Biochemist: An isoleucine flanked by glutamates stands out in a short helix of our target, a YlxR domain-containing protein from Halarsenatibacteraceae.

The target sequence: MSASPLEECAGCGDLRDEIELMRVVNNKGEVKVDPGSDLPGRGIYLCPQVKCLDLACEKNALKQELKVEITDELYESLVEEIKHG

The starting design, a 93-residue minibinder: HHHHHLSKGQRKLIEKILERVLKEFEKMMKRYLKNADEEAINLAKWIFKRIKKKFIKALKEMSEEEIEENEEEIEEKFENKIDYIVEIVKKRQ

Backbone model:
């Protein structure tokens, strides 16, 4: 039985298998969801739940870790990824 | 040659594999996650979509012949990932 590495959700702080987390990365100045975990750049992990995205925003985790402001447009794109994968 | 990315044969094989794997995922959901709450079911589906995307990306790098020769192994790897999804989601219960 194999396991993937554990990563911390930037929202709720839980340690979870990477496979169940959404990776968000700043790739060359553009914030993207990285489903393959293969894009270079600073990244954070989030549970695919709006609750965890909201917690990360409240903590300024995206700003602090990714060095970007969270626009309404970016927020909405992350919600869509949570909903539709 | 390099003037296209997928042959018609590659596409058909990939679609065949994905159809069989989707049926297996649905069967495993019905069998093992029958009583799971909506959050757990949604997590399982979200993980499956991610795994599927990764497998499609990897299969596109293989020739039609490589896919055919390794079809059983590819499906087994996919099914092992489905088993892992069920394990993760059951732990959340």
């Amino acid at each position: 039985m194999s396991a993937s590495p554990l990563e911390e959700c930037a929202g709720c702080g839980d340690l979870r298998d990477e496979i169940e987390l959404m990776r968000v990365v700043n790739n060359k100045g553009e914030v993207k969801v990285d489903p393959g975990s293969d894009l270079p750049g600073r990244g954070i992990y989030l549970c695919p739940q709006v609750k965890c995205l909201d917690l990360a925003c409240e903590k300024n985790a995206l700003k602090q870790e990714l060095k970007v402001e969270i626009t309404d447009e970016l927020y909405e794109s992350l919600v869509e990824e949570i909903k539709h994968g | 040659h390099h003037h296209h990315h997928l042959s018609k044969g590659q596409r058909k094989l990939i679609e065949k594999i994905l159809e069989r794997v989707l049926k297996e995922f649905e069967k495993m959901m019905k069998r093992y996650l029958k009583n799971a709450d909506e959050e757990a079911i949604n997590l399982a589906k979200w993980i499956f979509k991610r795994i599927k995307k990764k497998f499609i990306k990897a299969l596109k790098e293989m020739s039609e012949e490589e896919i055919e020769e390794n079809e059983e192994e590819i499906e087994e790897k996919f099914e092992n990932k489905i088993d892992y999804i069920v394990e993760i989601v059951k732990k959340r219960q």

How does the binder meet that isoleucine, I19?

Structural biologist: The structures are predicted and the binding outcomes computed from them, so nothing here is measured. The binder's second helix runs past target I19, P35 and P48 and reaches the target's C-terminus. Its third helix, bearing Y84, I88 and R92, lies alongside target R16 to E20.

Biochemist: The first mutant is I47T, in the second helix, where binder I47 rests against target I19 and E20. How does it stack up against the starting design?

Structural biologist: Behind it in predicted binding, with no reliable placement on the target. Threonine is smaller and more polar, so it may give too little nonpolar contact in this setting. The starting design remains the current lead.

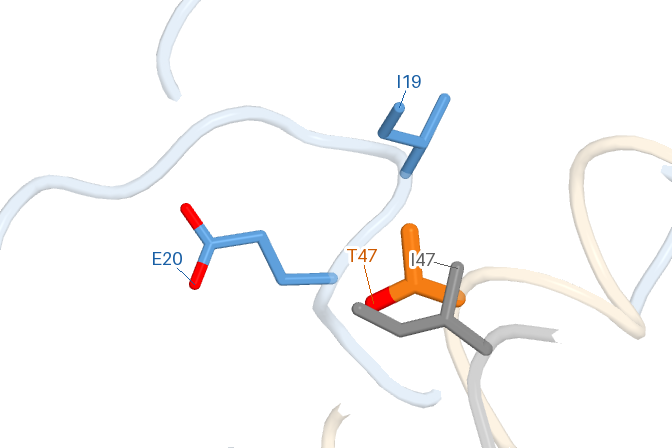
Binder I47T beside target I19 and E20, with the old side chain gray, the new one orange and target residues blue. Throughout, dashed lines are the polar contacts of just the one model drawn; a bond that most other predictions lack is treated as absent in the text.

Biochemist: Binder K53 hydrogen-bonds to the backbone of the target's last residue, G85. Does K53Q strengthen the hold?

Structural biologist: No, predicted binding stays roughly where it is, and the replacement is not kept. Glutamine gives up G85 and leans on target P35, while binder K49 gains a salt bridge with target E81. These and other small exchanges may cancel out.

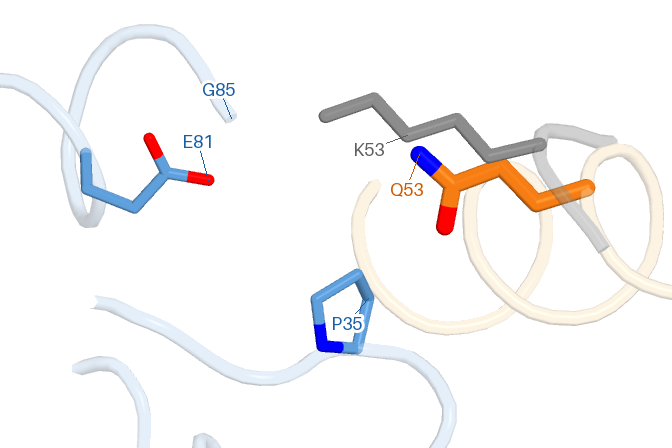
Binder K53Q with target P35, E81 and G85.

Biochemist: Binder L43 touches target P48, and binder K49 hydrogen-bonds to the backbone of target H84. Should I expect L43M with K49R to leave binding intact, or change it?

Structural biologist: Change it for the worse, in the prediction, so both are dropped. The complex is too uncertain to read contacts from. Flexible methionine might fit the proline less well than leucine, but either replacement could be responsible.

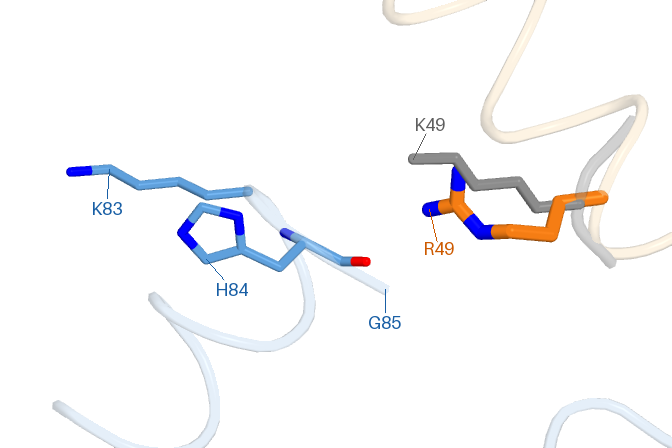
Binder K49R near target K83, H84 and G85.

Biochemist: In the third helix, I88 contacts target E20. Binder R92 forms a salt bridge with E20 and lies against the like-charged target R16. After I88S and R92L, does the binder attach better?

Structural biologist: No, it is predicted to attach less well, with no dependable pose, and neither stays. Losing both nonpolar bulk and a charge partner for E20 plausibly outweighs any relief from repulsion by R16.

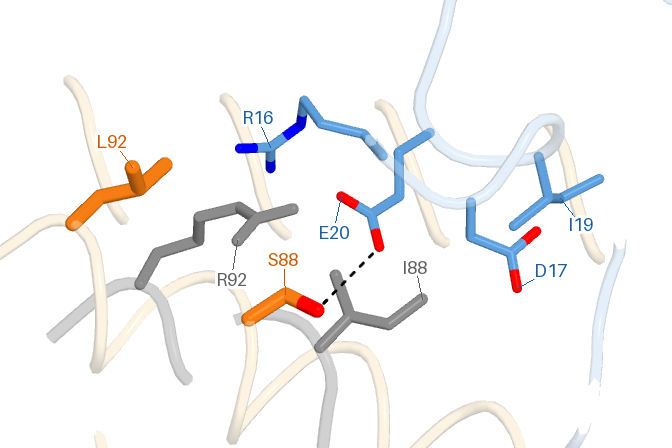
Binder I88S and R92L with target R16, D17, I19 and E20.

Biochemist: Now I47T comes with R50N. Binder I47 touches target I19 and E20, while binder R50 touches I19 and hydrogen-bonds to the target backbone at E18, I19, L21 and P35. Where does this mutant stand against the current lead?

Structural biologist: Far ahead in predicted binding, and it becomes the current lead. The pose shifts. T47 still meets I19 and E20, and N50 touches I19 while bonding to the backbone of I19, L21 and G36. Binder E39, W46 and K49 gain contact with target Q49, V33 and P35, respectively, and binder K53 lets go of G85.

Asparagine's short amide can donate and accept hydrogen bonds, and may let the helix settle more snugly than arginine does. Since I47T alone fares worse, R50N appears necessary for the gain, but without R50N alone we cannot tell whether threonine helps.

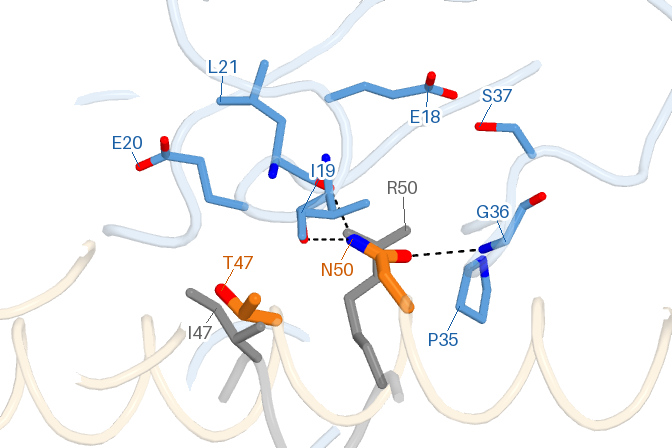
Binder R50N and I47T with target E18 to L21 and P35 to S37.

Biochemist: In this pose, binder E38 only grazes target K83, and binder K54 lies against target I19. Do E38K and K54A together tighten the grip?

Structural biologist: No, predicted binding weakens, and both are discarded. Neither new residue keeps a stable target contact, although binder N42 gains a hydrogen bond to the backbone of target P48. Alanine is probably too short to cover I19, and a lysine near K83 may also be unwelcome.

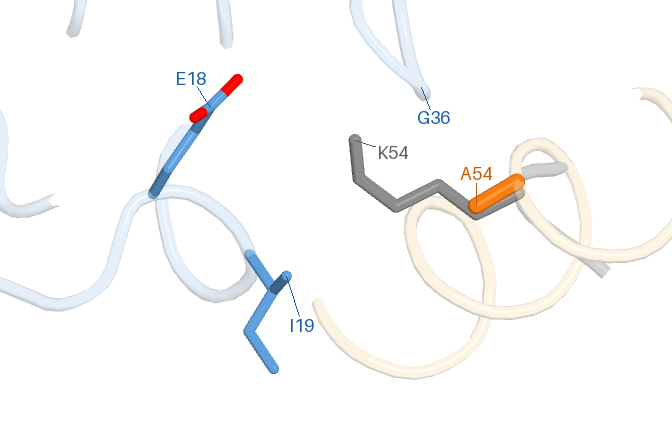
Binder K54A with target E18, I19 and G36.

Biochemist: K54S alone replaces that same lysine beside target I19. Should I expect binding to change?

Structural biologist: Yes, for the worse in the model, so lysine stays. Serine, like alanine, makes no lasting contact with the target. That suggests the position needs length, with lysine's hydrocarbon stretch acting as a nonpolar partner for I19.

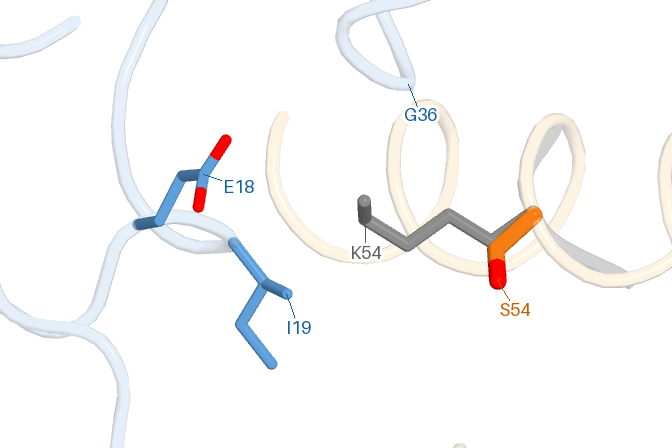
Binder K54S with target E18, I19 and G36.

Biochemist: Binder L43 now contacts target E20 and P48, while binder Y84 hydrogen-bonds to target D17 and touches I19. Does a mutant with L43W and Y84M attach better?

Structural biologist: No, it is predicted to attach far less well, and the current lead stands. No trustworthy pose emerges. Tryptophan may be too bulky for leucine's space, and methionine lacks tyrosine's hydroxyl for D17, but the pair cannot separate those effects.

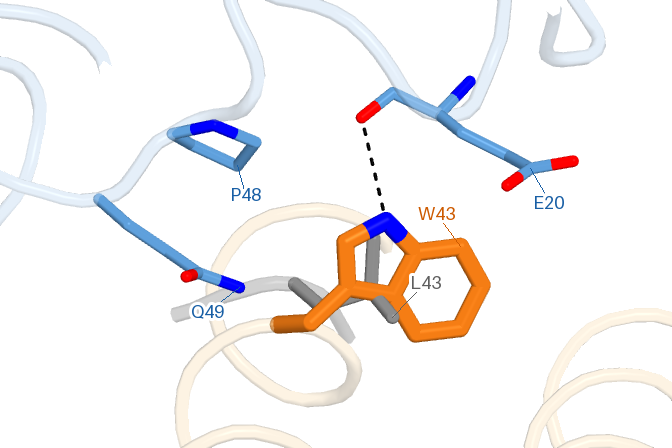
Binder L43W with target E20, P48 and Q49.

Biochemist: Binder K45 has no persistent target contact, and binder K53 now rests on target P35. How does K45R with K53Q compare with the current lead?

Structural biologist: It comes out ahead in predicted binding, and both are carried forward. R45 hydrogen-bonds to the backbone of target I82 and K83 and lies against H84. Q53 keeps the P35 contact, which binder W46 now shares.

Arginine's guanidinium suits the exposed carbonyls at a helix end. With K53Q about neutral earlier, K45R is the likelier contributor, though that comparison involves a different pose and neither is isolated here.

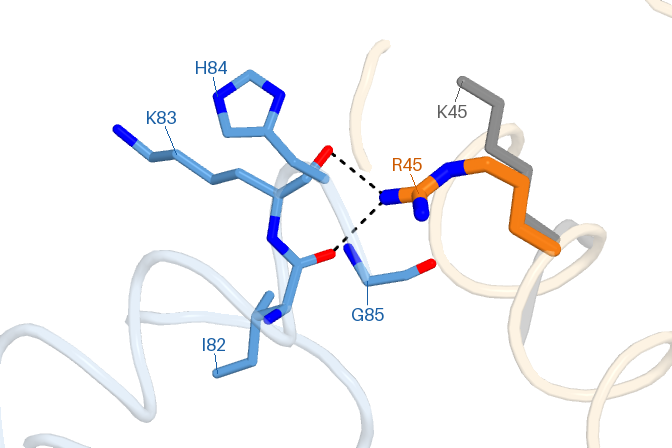
Binder K45R with target I82, K83, H84 and G85.

Biochemist: Binder E39 touches target Q49 and hydrogen-bonds to it through its own backbone. Binder Y84 touches target I19. Do E39Q and Y84R strengthen binding?

Structural biologist: No, predicted binding is about the same, and neither is adopted. Q39 preserves the Q49 contacts, as one might expect when the bond uses the main chain. R84 has no consistent partner, so the tyrosine seems dispensable in this combination.

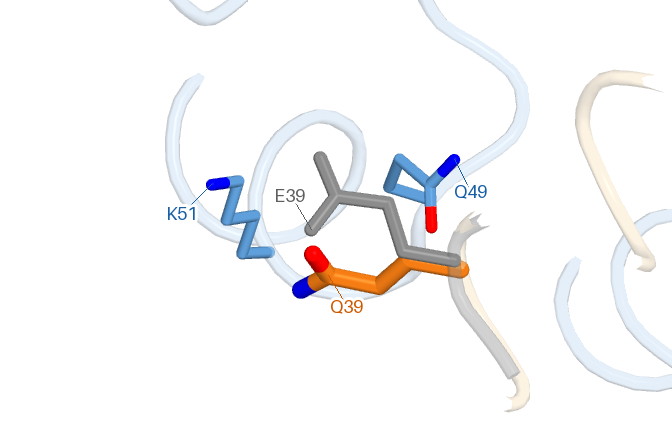
Binder E39Q with target Q49 and K51.

Biochemist: Binder W46 spreads over target M22, V33, P35, P48 and E81, and bonds to the E81 backbone. Will W46F leave binding intact?

Structural biologist: It is predicted to leave it intact, and the current lead keeps tryptophan. Phenylalanine retains M22, V33 and P48 but loses P35 and E81. A smaller ring apparently covers enough of this hydrophobic patch, and the hydrogen bond seems to add little.

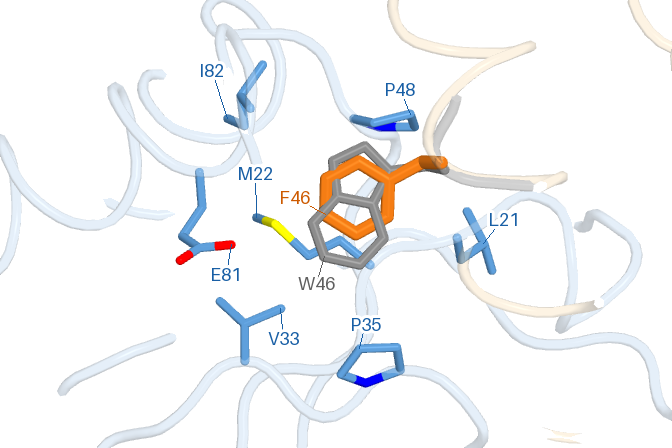
Binder W46F with target residues including M22, V33, P35, P48 and E81.

Biochemist: Binder N42 sits against target I82. After N42I, does the binder attach better?

Structural biologist: Yes, it is predicted to attach better, and this mutant becomes the current lead. I42 touches both I82 and P48, nonpolar neighbours that probably prefer a hydrocarbon to an amide. Along the helix, binder K54 gains contact and a backbone hydrogen bond with target G36, and binder K57 reaches target D38. The gain comes even though binder R45 releases I82 and H84, and binder E39 loses its bond to Q49.

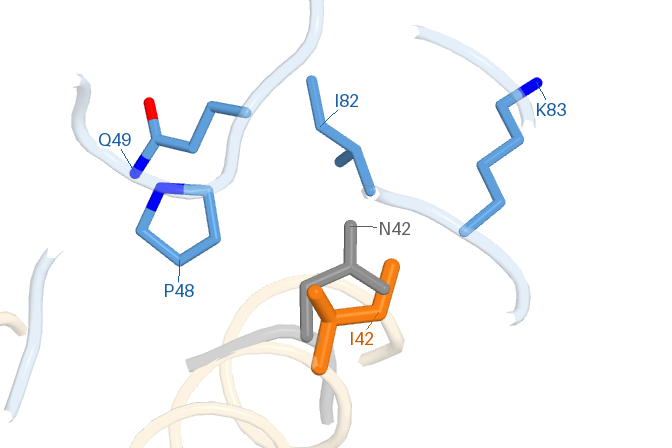
Binder N42I with target P48, Q49, I82 and K83.

Biochemist: Binder K49 now contacts target P35 and G85, hydrogen-bonding to the G85 backbone. How does K49R stack up on its own?

Structural biologist: Roughly level in predicted binding, so lysine remains. Arginine still touches P35 and G85, and trades the hydrogen bond for a salt bridge with target E81. Either long, positive side chain seems to serve. That casts some suspicion on L43M in the earlier pair, although the background differs.

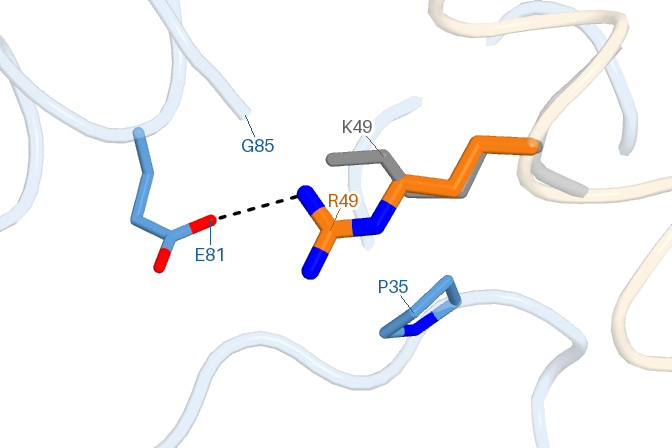
Binder K49R with target P35, E81 and G85.

Biochemist: Binder Q53 leans on target P35. Does Q53D strengthen the hold?

Structural biologist: No, predicted binding gets weaker, and glutamine stays. Aspartate still touches P35, so the contacts don't explain the loss. Perhaps a short, negative side chain sits poorly near the loop's backbone carbonyls, where lysine and glutamine are both tolerated.

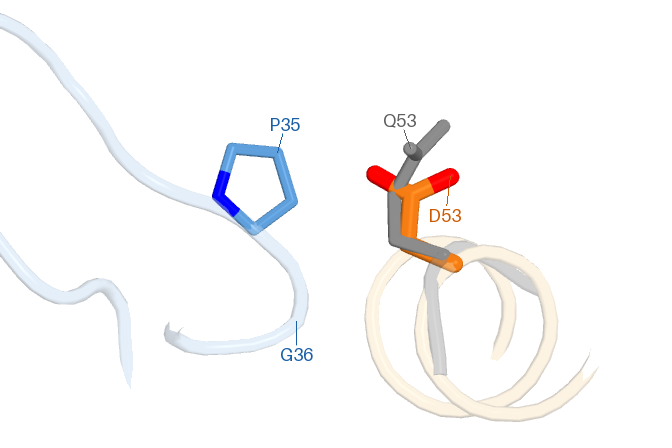
Binder Q53D with target P35 and G36.

Biochemist: Binder I51 is another neighbour of target I19. Should I expect I51V to alter binding?

Structural biologist: No, the prediction leaves it intact, and the replacement is not taken up. Valine still reaches I19, and binder T47 picks up contact with target E20. A slightly smaller branched hydrocarbon apparently does the same job.

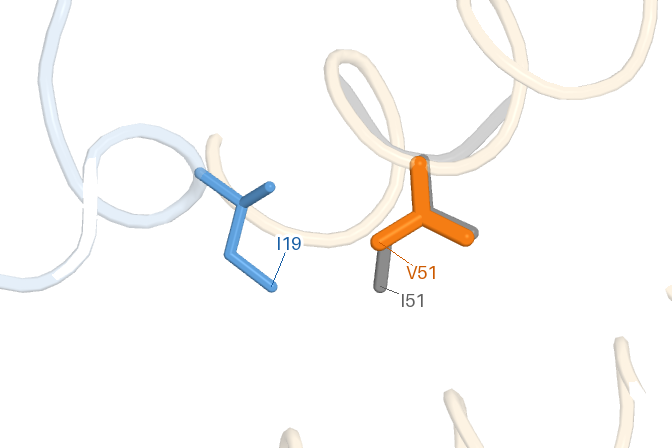
Binder I51V with target I19.

Biochemist: Binder Q53 touches target P35, while binder K57 lies against target D38 and forms a salt bridge with it. Do Q53L and K57W make the binder attach better?

Structural biologist: No, it is predicted to attach less well, and both are set aside. Leucine still meets P35 and tryptophan meets D38, but the salt bridge disappears and binder K49 loses contact with target G85. Leaving an aspartate without its charge partner is a plausible cost, though Q53L may contribute.

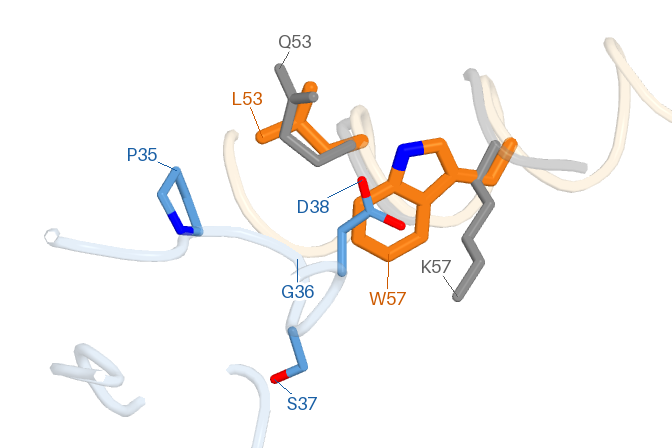
Binder K57W and Q53L with target P35, G36, S37 and D38.

Biochemist: Binder I42 contacts target P48 and I82. Binder R92 still lies against target R16 and pairs with E20. Where does I42V with R92K stand?

Structural biologist: Behind the current lead in predicted binding, so neither is kept. Valine only brushes P48 and I82. Lysine keeps the E20 salt bridge and stays near R16's positive charge, but no longer rests against it. Binder I88 also loses target I19. Both replacements remove contact surface, and either could account for the decline.

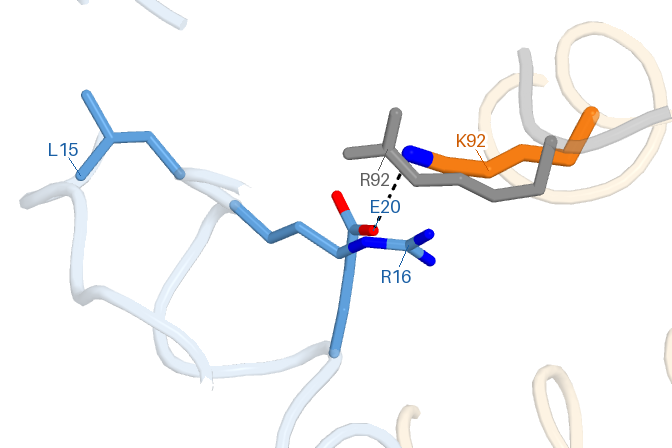
Binder R92K with target L15, R16 and E20.

Biochemist: Binder W46 now covers target M22, V33 and P48. Does W46I strengthen binding?

Structural biologist: No, predicted binding stays roughly unchanged, and tryptophan remains. Isoleucine touches only P48, so the contacts alone don't account for the tolerance. Together with W46F, it suggests that a sizeable hydrophobic side chain suffices, aromatic or not.

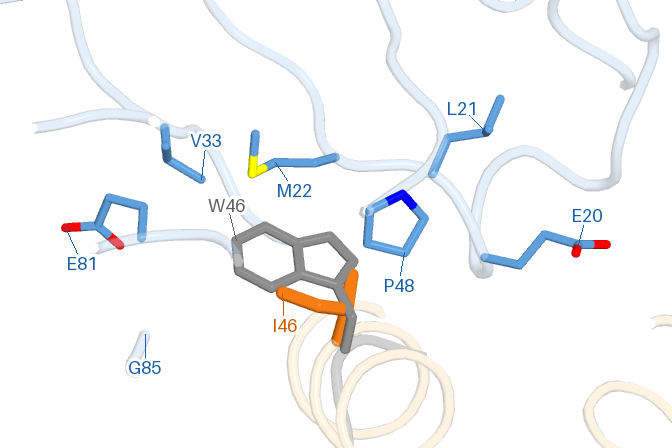
Binder W46I with target residues including M22, V33 and P48.

Biochemist: Binder E39 now just skims target Q49. Should I expect E39K to leave binding intact, or change it?

Structural biologist: Leave it intact, according to the prediction, and it is not adopted. Lysine makes equally faint contact with Q49, while binder K49 slips off target G85. This position is probably too peripheral for its charge to matter much.

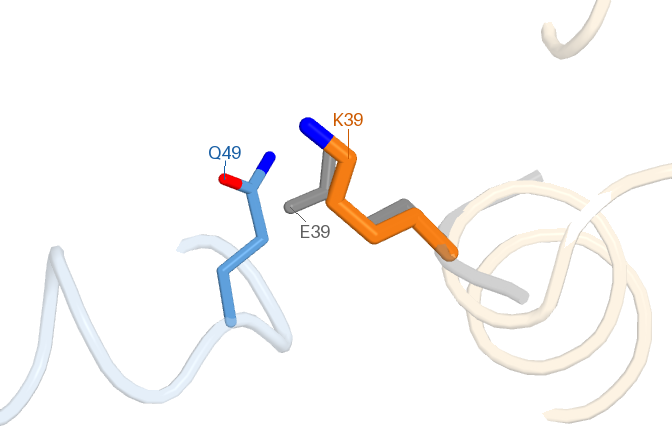
Binder E39K with target Q49.

Biochemist: Which design comes out best overall?

Structural biologist: The one carrying N42I, K45R, I47T, R50N and K53Q. Its predicted binding is far better than the starting design's, and its interface is modelled with confidence.

The final sequence: HHHHHLSKGQRKLIEKILERVLKEFEKMMKRYLKNADEEAIILARWTFKNIKQKFIKALKEMSEEEIEENEEEIEEKFENKIDYIVEIVKKRQ

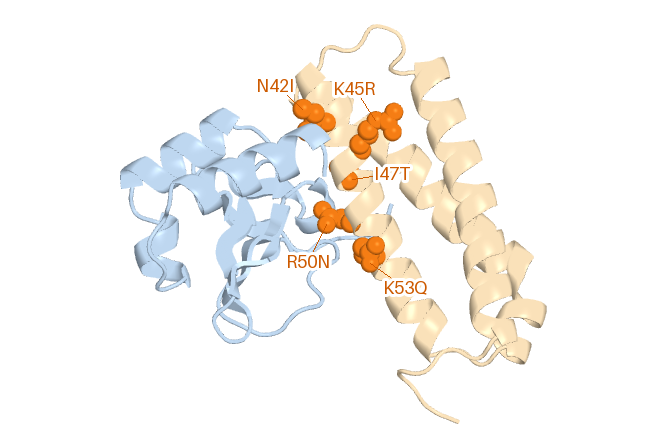
The whole final complex, with the target pale blue, the binder pale orange and side chains that differ from the start shown as orange spheres.

Biochemist: So what does this target want from a binder?

Structural biologist: The predictions favor a helix that surrounds target I19 and hydrogen-bonds to the backbone nearby. Binder N50, introduced together with T47, bonds to target I19, L21 and G36. Around it, binder position 51 takes isoleucine or valine, and position 54 favors a long lysine, which in the final model covers I19 and forms a salt bridge with target E18.

Near target P48, the predictions favor hydrophobic side chains: isoleucine at binder position 42, leucine at 43, and tryptophan, phenylalanine or isoleucine at 46. Lysine or arginine suits position 49, and glutamine suits 53. Binder K57 opposite target D38, and I88 and R92 opposite target E20, look worth keeping, though the evidence for these and for L43 comes from paired replacements. R45 arrives with a predicted gain but has no steady contact in the final model, and position 39 is permissive.

The predictions argue against a short side chain at binder position 54, aspartate at 53, and threonine at 47 while arginine remains at 50. Less certainly, they discourage enlarging L43, shrinking I42, or removing the positive partners of target D38 and E20.